Biochemist: The target is a DUF4352 domain-containing protein from Streptosporangiales, and the starting design is a 76-residue minibinder.

Target: MQPSSPWPPAAASPARRPPSKRGRRAGGRAERSKRPAEPKAAGIGAAVRDGKFTFTVTELERRERIGSDVIGADAQGVFLLVHVKVENIGDEAQTFMAAAQRLHAGGKQYEADSGASIYLDDAKSLYETINPGNVVKGVVLFDVPKTLKPETIELHDSLFSGGVRVSLS

Starting design: MKDYKNMTLEEFEEEMKKLFEAKKDERGLAAGAMEAFIDLYEFFAAQGMTPEKEARLREMQKQIVKDIEEYEAKNQ

Structure prediction before any mutation:
Amino acid sequence: MQPSSPWPPAAASPARRPPSKRGRRAGGRAERSKRPAEPKAAGIGAAVRDGKFTFTVTELERRERIGSDVIGADAQGVFLLVHVKVENIGDEAQTFMAAAQRLHAGGKQYEADSGASIYLDDAKSLYETINPGNVVKGVVLFDVPKTLKPETIELHDSLFSGGVRVSLS
Amino acid sequence: MKDYKNMTLEEFEEEMKKLFEAKKDERGLAAGAMEAFIDLYEFFAAQGMTPEKEARLREMQKQIVKDIEEYEAKNQ
């Protein structure tokens, strides 16, 4: 039984303990779709687009716990909450999924923490369907080392889209 | 190829668990979505499933399946 997998190969980087990275700074390596040397990624407050969504990161927040004292989750490090306005600029309803978004720092990437996100806003932070033309406020939650300096968030309108990066520094 | 869009929510959650475990060392955005569905399903089931909670899970299921189908269409 050799199934035709419906899933692309996953990236090799686990979100919670990114591997050590020994990257060569690539000068002159042929990267496709050559952008000019990145002058400045869009920052907090700037509207950026990936596919059917326009995103604006509005705030960063840190907490050690999500939820109440009785029902909730404690961070292993600290929860980083990335607040994002999401506008559906497409013609059909489309779902914003926190799981599609990635945080980049120190050459590593981190996945959103779905288990803790359930305790945010009656689980709406995990998943929200947006009708065309509407804007919602989402939160993407990451459990990261307390000393982490976040660099960018990569925002996606779907699980396999190219995404768009926003500077968090 | 399985018919993910016509599964019951319970069948879909069991399938997401199987796929997540089979791919635990090859993580990506799809693995995160599988985990999110599992976590939400179990949270809602513990509270007591209602038609509103089921509708939310169905919307999530449909979006995950749509993304997979679009990916597969591009990579044929």

How does the binder sit?

Structural biologist: It has three helices. Helix 1 meets the target's N-terminal stretch around Trp7. Helix 2 runs from target Leu159 and Phe160 across to Ile118 and Tyr119, while helix 3 touches target strand residues including Thr95 and Tyr127. All structures and binding effects here are computed, not measured.

Biochemist: Binder Ala30, in helix 2, rests against target Trp7 and Phe160. Is binding weaker or stronger with Ala30 to Pro?

Structural biologist: Much weaker, by prediction, and no reliable pose emerges. Proline may distort the backbone at this closely packed spot.

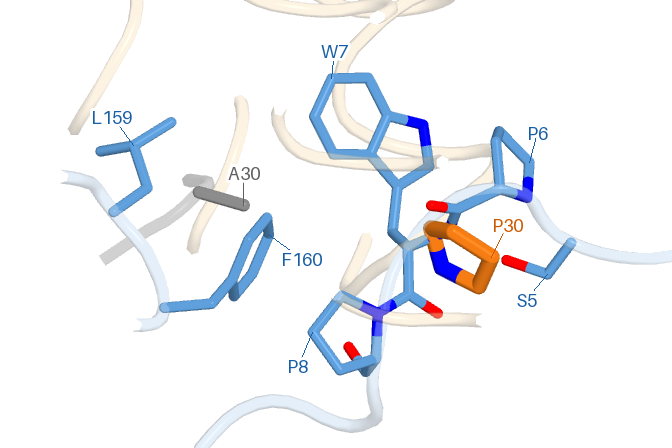
Ala30 to Pro, laid onto the earlier pose near target Trp7 and Phe160, with the old side chain gray, the new one orange and target residues blue. The close-ups each come from a single predicted structure, whose polar contacts are dashed; the text goes by what most predictions agree on, which may be fewer bonds.

Biochemist: Binder Arg27, in a loop, grazes target Ala10, Ala11, Arg102 and Glu111; Lys66, in helix 3, grazes target Glu92 and Gln94. How would you classify Arg27 to Gln with Lys66 to Ser?

Structural biologist: Detrimental to predicted affinity. Gln27 only brushes target Ala10, and Ser66 has no lasting contact. Losing positive charges near target glutamates may hurt, but neither edit can be singled out.

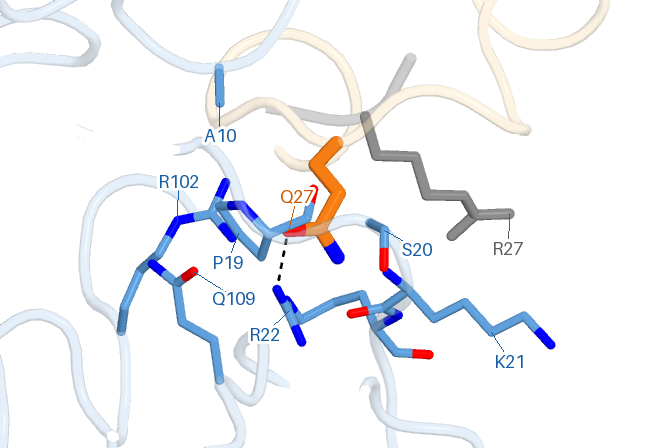
Arg27 to Gln, with target Ala10, Arg102 and Gln109.

Biochemist: Binder Glu26, in helix 1, touches target Ala10, and Phe43, in helix 2, lies against target Ile118 and Tyr119. Your verdict on Glu26 to Met with Phe43 to Leu: tighter, looser or the same?

Structural biologist: Far looser in the prediction, with no dependable placement. Leucine may cover that hydrophobic patch less well than a ring, though Met26 could also be responsible.

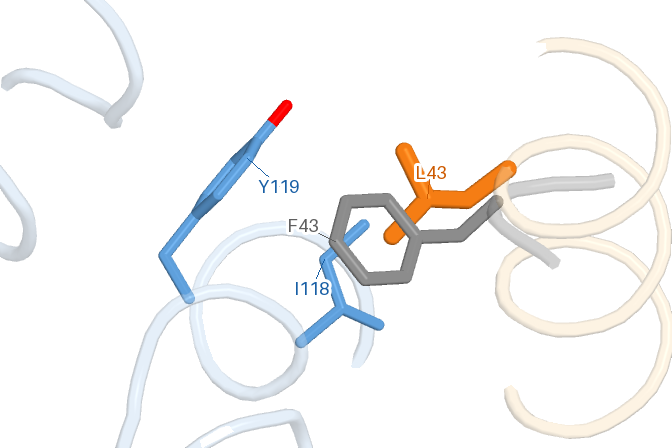
Phe43 to Leu, with target Ile118 and Tyr119.

Biochemist: Binder Leu29 begins helix 2, against target Ala100, Arg102, His156 and Leu159. Does the Leu29 to Pro candidate bind less or more avidly?

Structural biologist: Far more avidly, as modelled, so it becomes the best design so far. Pro29 keeps those partners except Arg102, while binder Arg27 gains packing against target Glu111, and binder Arg56 against target Ala123. Proline often suits a helix's first position and may steady the neighboring loop.

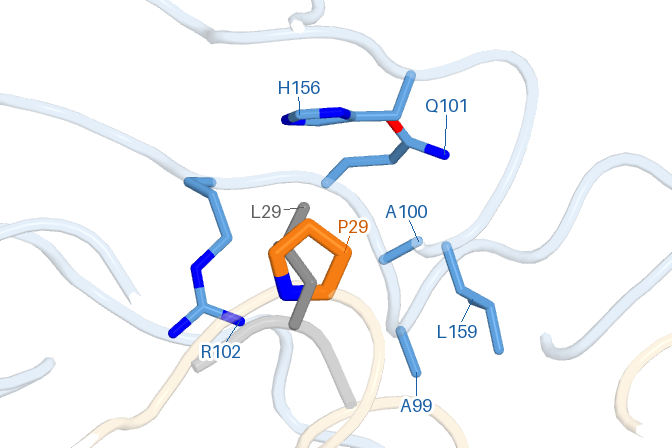
Leu29 to Pro, with target Ala100, His156 and Leu159.

Biochemist: In helix 3, binder Arg56 now hydrogen-bonds to target Asp122, Ala123 and Tyr127. Binder Lys66 forms a salt bridge with target Glu92, near the target's like-charged Lys52. What do you expect from Arg56 to Thr with Lys66 to Phe?

Structural biologist: Probably diminished binding. Thr56 holds only target Tyr127, and Phe66 finds no steady partner. Both positions may need a long, charged side chain, although their effects are not separated here.

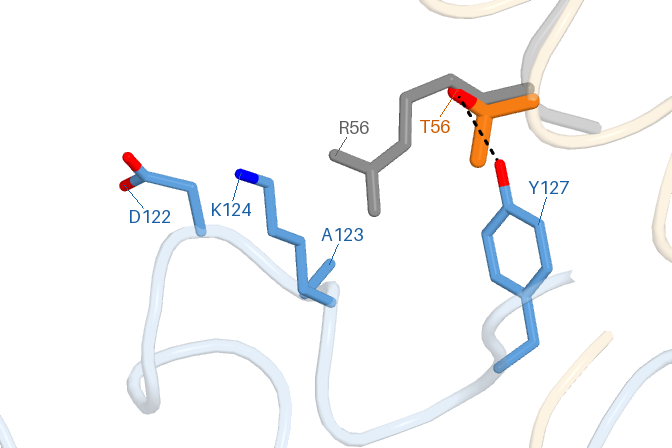
Arg56 to Thr, with target Asp122, Ala123 and Tyr127.

Biochemist: Binder Ile68, in helix 3, nestles against target Trp7 and Phe160. Weaker or stronger with Ile68 to Ala?

Structural biologist: Predicted to be much weaker, without a trustworthy pose. Alanine is probably too small to fill the space beside those aromatic rings.

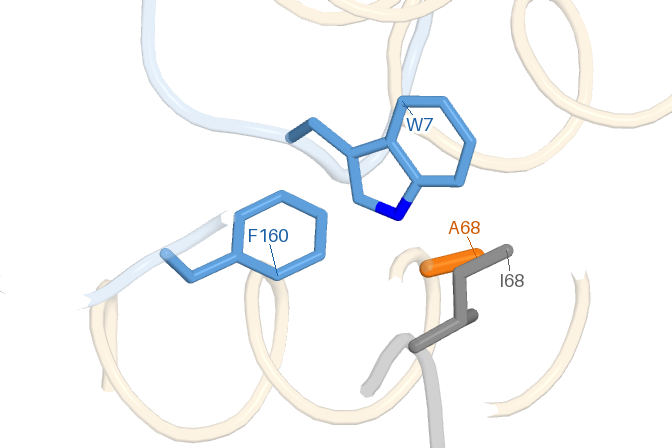
Ile68 to Ala, laid onto the earlier pose, with target Trp7 and Phe160.

Biochemist: Binder Met34, in helix 2, also touches target Trp7. Is Met34 to Phe enhancing, neutral or detrimental?

Structural biologist: Enhancing, by prediction, and it is carried forward with Pro29. Phe34 only skims target Leu159, but binder Arg27 gains hydrogen bonds with target Gln109. The benefit may be indirect, since the ring's own contacts do not explain it.

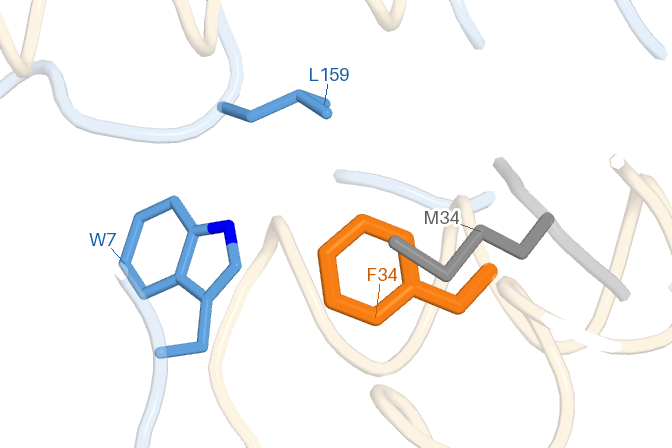
Met34 to Phe, with target Trp7 and Leu159.

Biochemist: Binder Lys66 still pairs with target Glu92. What is the verdict on Lys66 to Leu alone?

Structural biologist: Much looser computed binding. Leu66 has no stable contact, the binder shifts, and its Arg27 loses hydrogen bonds to target Arg102 and Gln109. The salt bridge probably helps fix the pose, consistent with the serine and phenylalanine candidates.

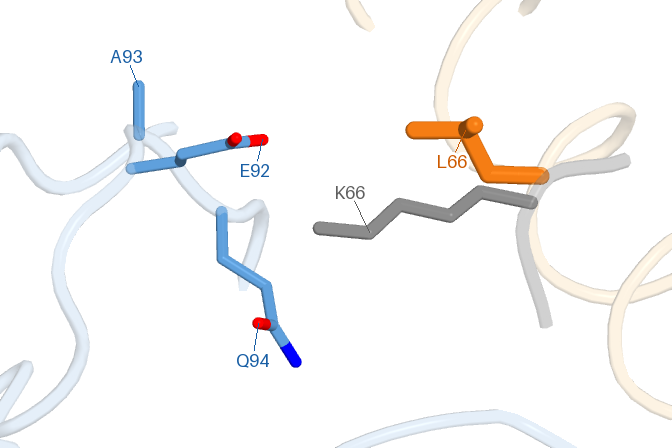
Lys66 to Leu, with target Glu92, Ala93 and Gln94.

Biochemist: Binder Glu72, in helix 3, currently has no steady partner. With Glu72 to Leu, does the candidate bind less or more avidly than the best design so far?

Structural biologist: Far less avidly, as predicted. Leu72 reaches target Pro6, but the pose moves and those same Arg27 bonds disappear. The added hydrophobic contact may draw the binder out of a better arrangement.

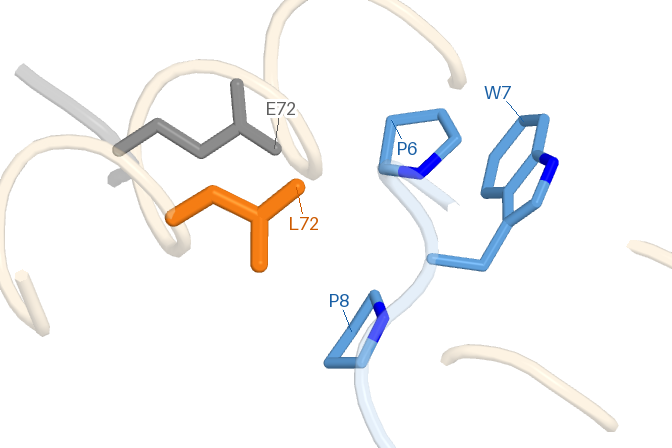
Glu72 to Leu, with target Pro6, Trp7 and Pro8.

Biochemist: Binder Ala36, in helix 2, lightly touches target Ala99 and Ser114. What is the expected outcome of Ala36 to Ser?

Structural biologist: Diminished binding is expected. Ser36 adds only a glancing contact with target Leu126. Its hydroxyl may be poorly satisfied there, and serine favors helices less than alanine does.

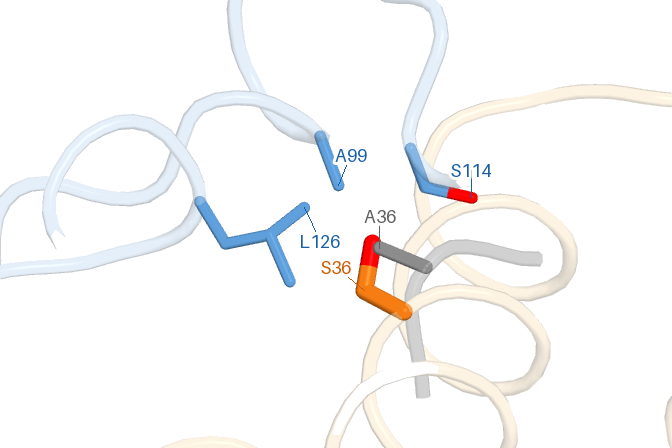
Ala36 to Ser, with target Ala99, Ser114 and Leu126.

Biochemist: Next door, binder Glu35 just reaches target Ser114. Weaker or stronger with Glu35 to Tyr?

Structural biologist: Weaker, as modelled. The pose shifts, yet Tyr35 makes the same faint contact, so the contacts offer no clear explanation.

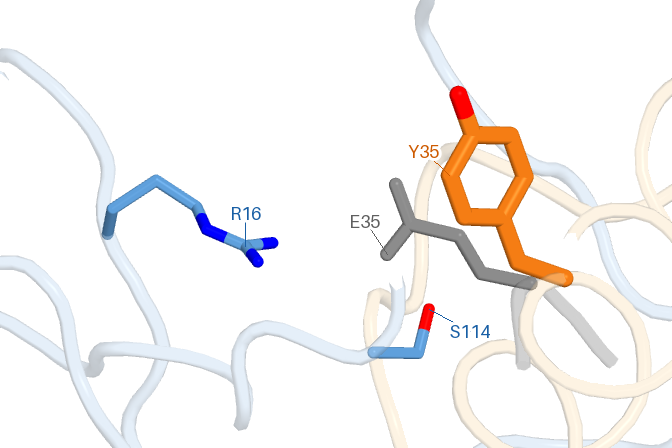
Glu35 to Tyr, with target Arg16 and Ser114.

Biochemist: In helix 2, binder Gly32 grazes target Ala99 and Arg102, while binder Glu42 has no lasting contact. How would you classify Gly32 to Arg with Glu42 to Met?

Structural biologist: Detrimental, by prediction. Arg32 meets target Ala99 and forms a salt bridge with target Glu111, while Met42 stays unengaged. The binder moves, and its Arg27 loses backbone hydrogen bonds and its packing against Glu111. The new arginine may displace that loop, though Met42 could contribute.

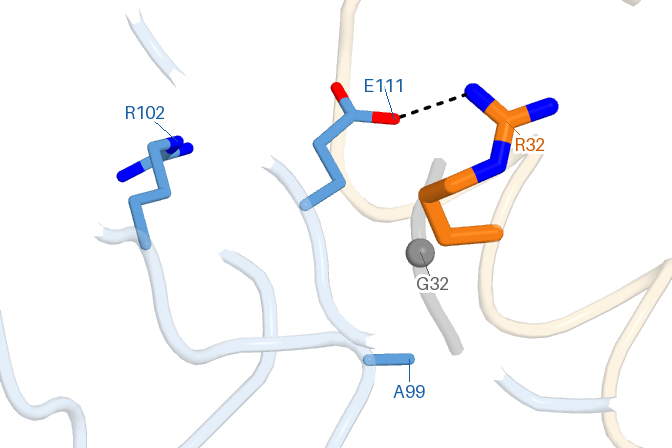
Gly32 to Arg, with target Ala99, Arg102 and Glu111.

Biochemist: Binder Lys23, in helix 1, leans on target Trp7. Tighter, looser or the same with Lys23 to Asn?

Structural biologist: About the same predicted binding, so the edit is not kept. Asn23 hydrogen-bonds to target Ser5, perhaps trading one modest contact for another.

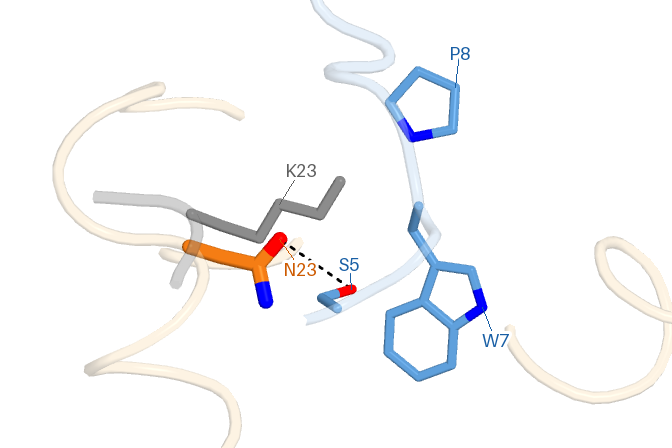
Lys23 to Asn, with target Ser5, Trp7 and Pro8.

Biochemist: Binder Lys18, in helix 1, has no steady target partner, and Met60, in helix 3, lies against target Tyr127. Does Lys18 to Glu with Met60 to Asn bind less or more avidly?

Structural biologist: More avidly in the prediction, and both edits are kept. Glu18 remains unengaged, and Asn60 still touches Tyr127. The pose shifts so that this tyrosine hydrogen-bonds to the backbone of binder Ala33 and Phe37 instead of Arg56, and rests against binder Ala36. The shorter Asn60 may make room for it, but a charge effect from Glu18 cannot be excluded.

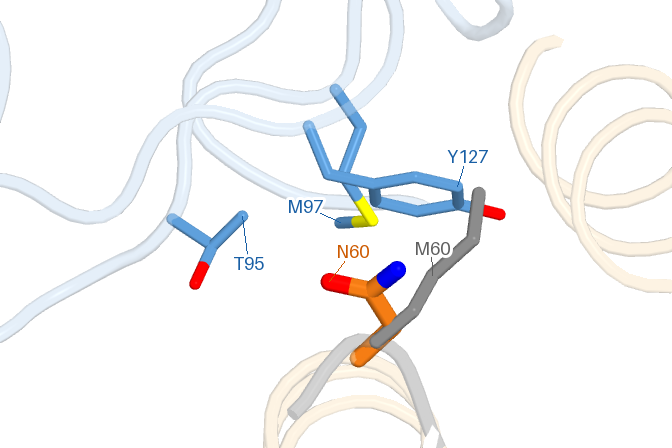
Met60 to Asn, with target Thr95, Met97 and Tyr127.

Biochemist: Binder Ala30 now sits against target Leu159 and Phe160. What do you expect from Ala30 to Glu?

Structural biologist: Roughly unchanged binding is expected, so alanine stays. Glu30 contacts target Pro6 and Phe160 in a shifted pose, where gains along helix 1 may offset losses in the binder's loop. That tolerance suggests proline's problem here is backbone geometry rather than size.

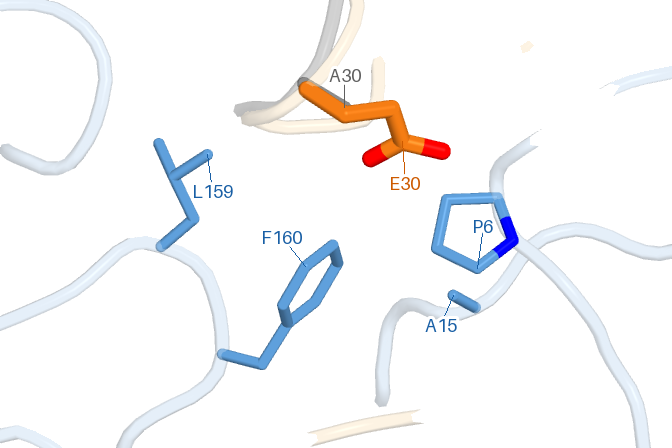
Ala30 to Glu, with the old binder laid onto the new pose near target Pro6, Leu159 and Phe160.

Biochemist: Which design is best overall?

Structural biologist: The one combining Lys18 to Glu, Leu29 to Pro, Met34 to Phe and Met60 to Asn. Its predicted binding is far better than the starting design's, and its interface is modelled with confidence.

Final design: MKDYKNMTLEEFEEEMKELFEAKKDERGPAAGAFEAFIDLYEFFAAQGMTPEKEARLRENQKQIVKDIEEYEAKNQ

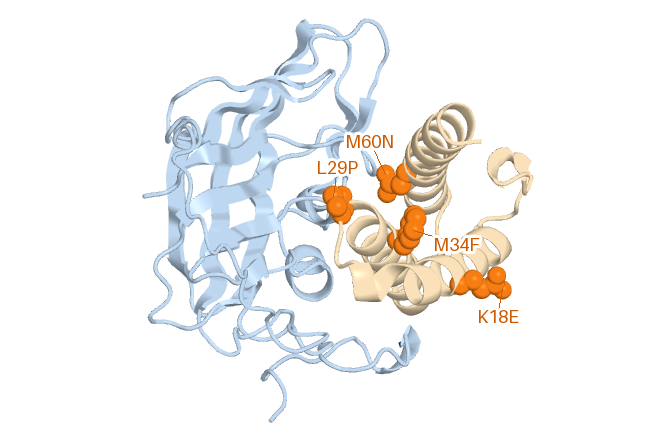
The whole final complex, with the target pale blue, the binder pale orange and side chains that differ from the start as orange spheres.

Biochemist: What does this target want from a binder?

Structural biologist: The predictions favor hydrophobic cover for target Leu159 and Phe160, supplied by binder Pro29, Ala30, Ala33, Ile64, Ile68 and Tyr71, with Phe34 nearby. Binder Phe43 covers target Ile118 and Tyr119, while target Tyr127 fits among binder Ala36, Leu40 and Asn60.

Around that packing, they favor positive side chains facing acidic ones: binder Arg27, Arg56 and Lys66 pair with target Glu111, Asp122 and Glu92, respectively, though only Lys66 is tested alone. Binder Asp39, Glu59, Gln63 and Asp67 add hydrogen bonds whose importance is untested.

They disfavor proline at binder position 30, alanine at 68, serine at 36, tyrosine at 35 and loss of the charge at 66. They also disfavor new contacts, like that of binder Leu72, when the Arg27 loop loses its hydrogen bonds in exchange.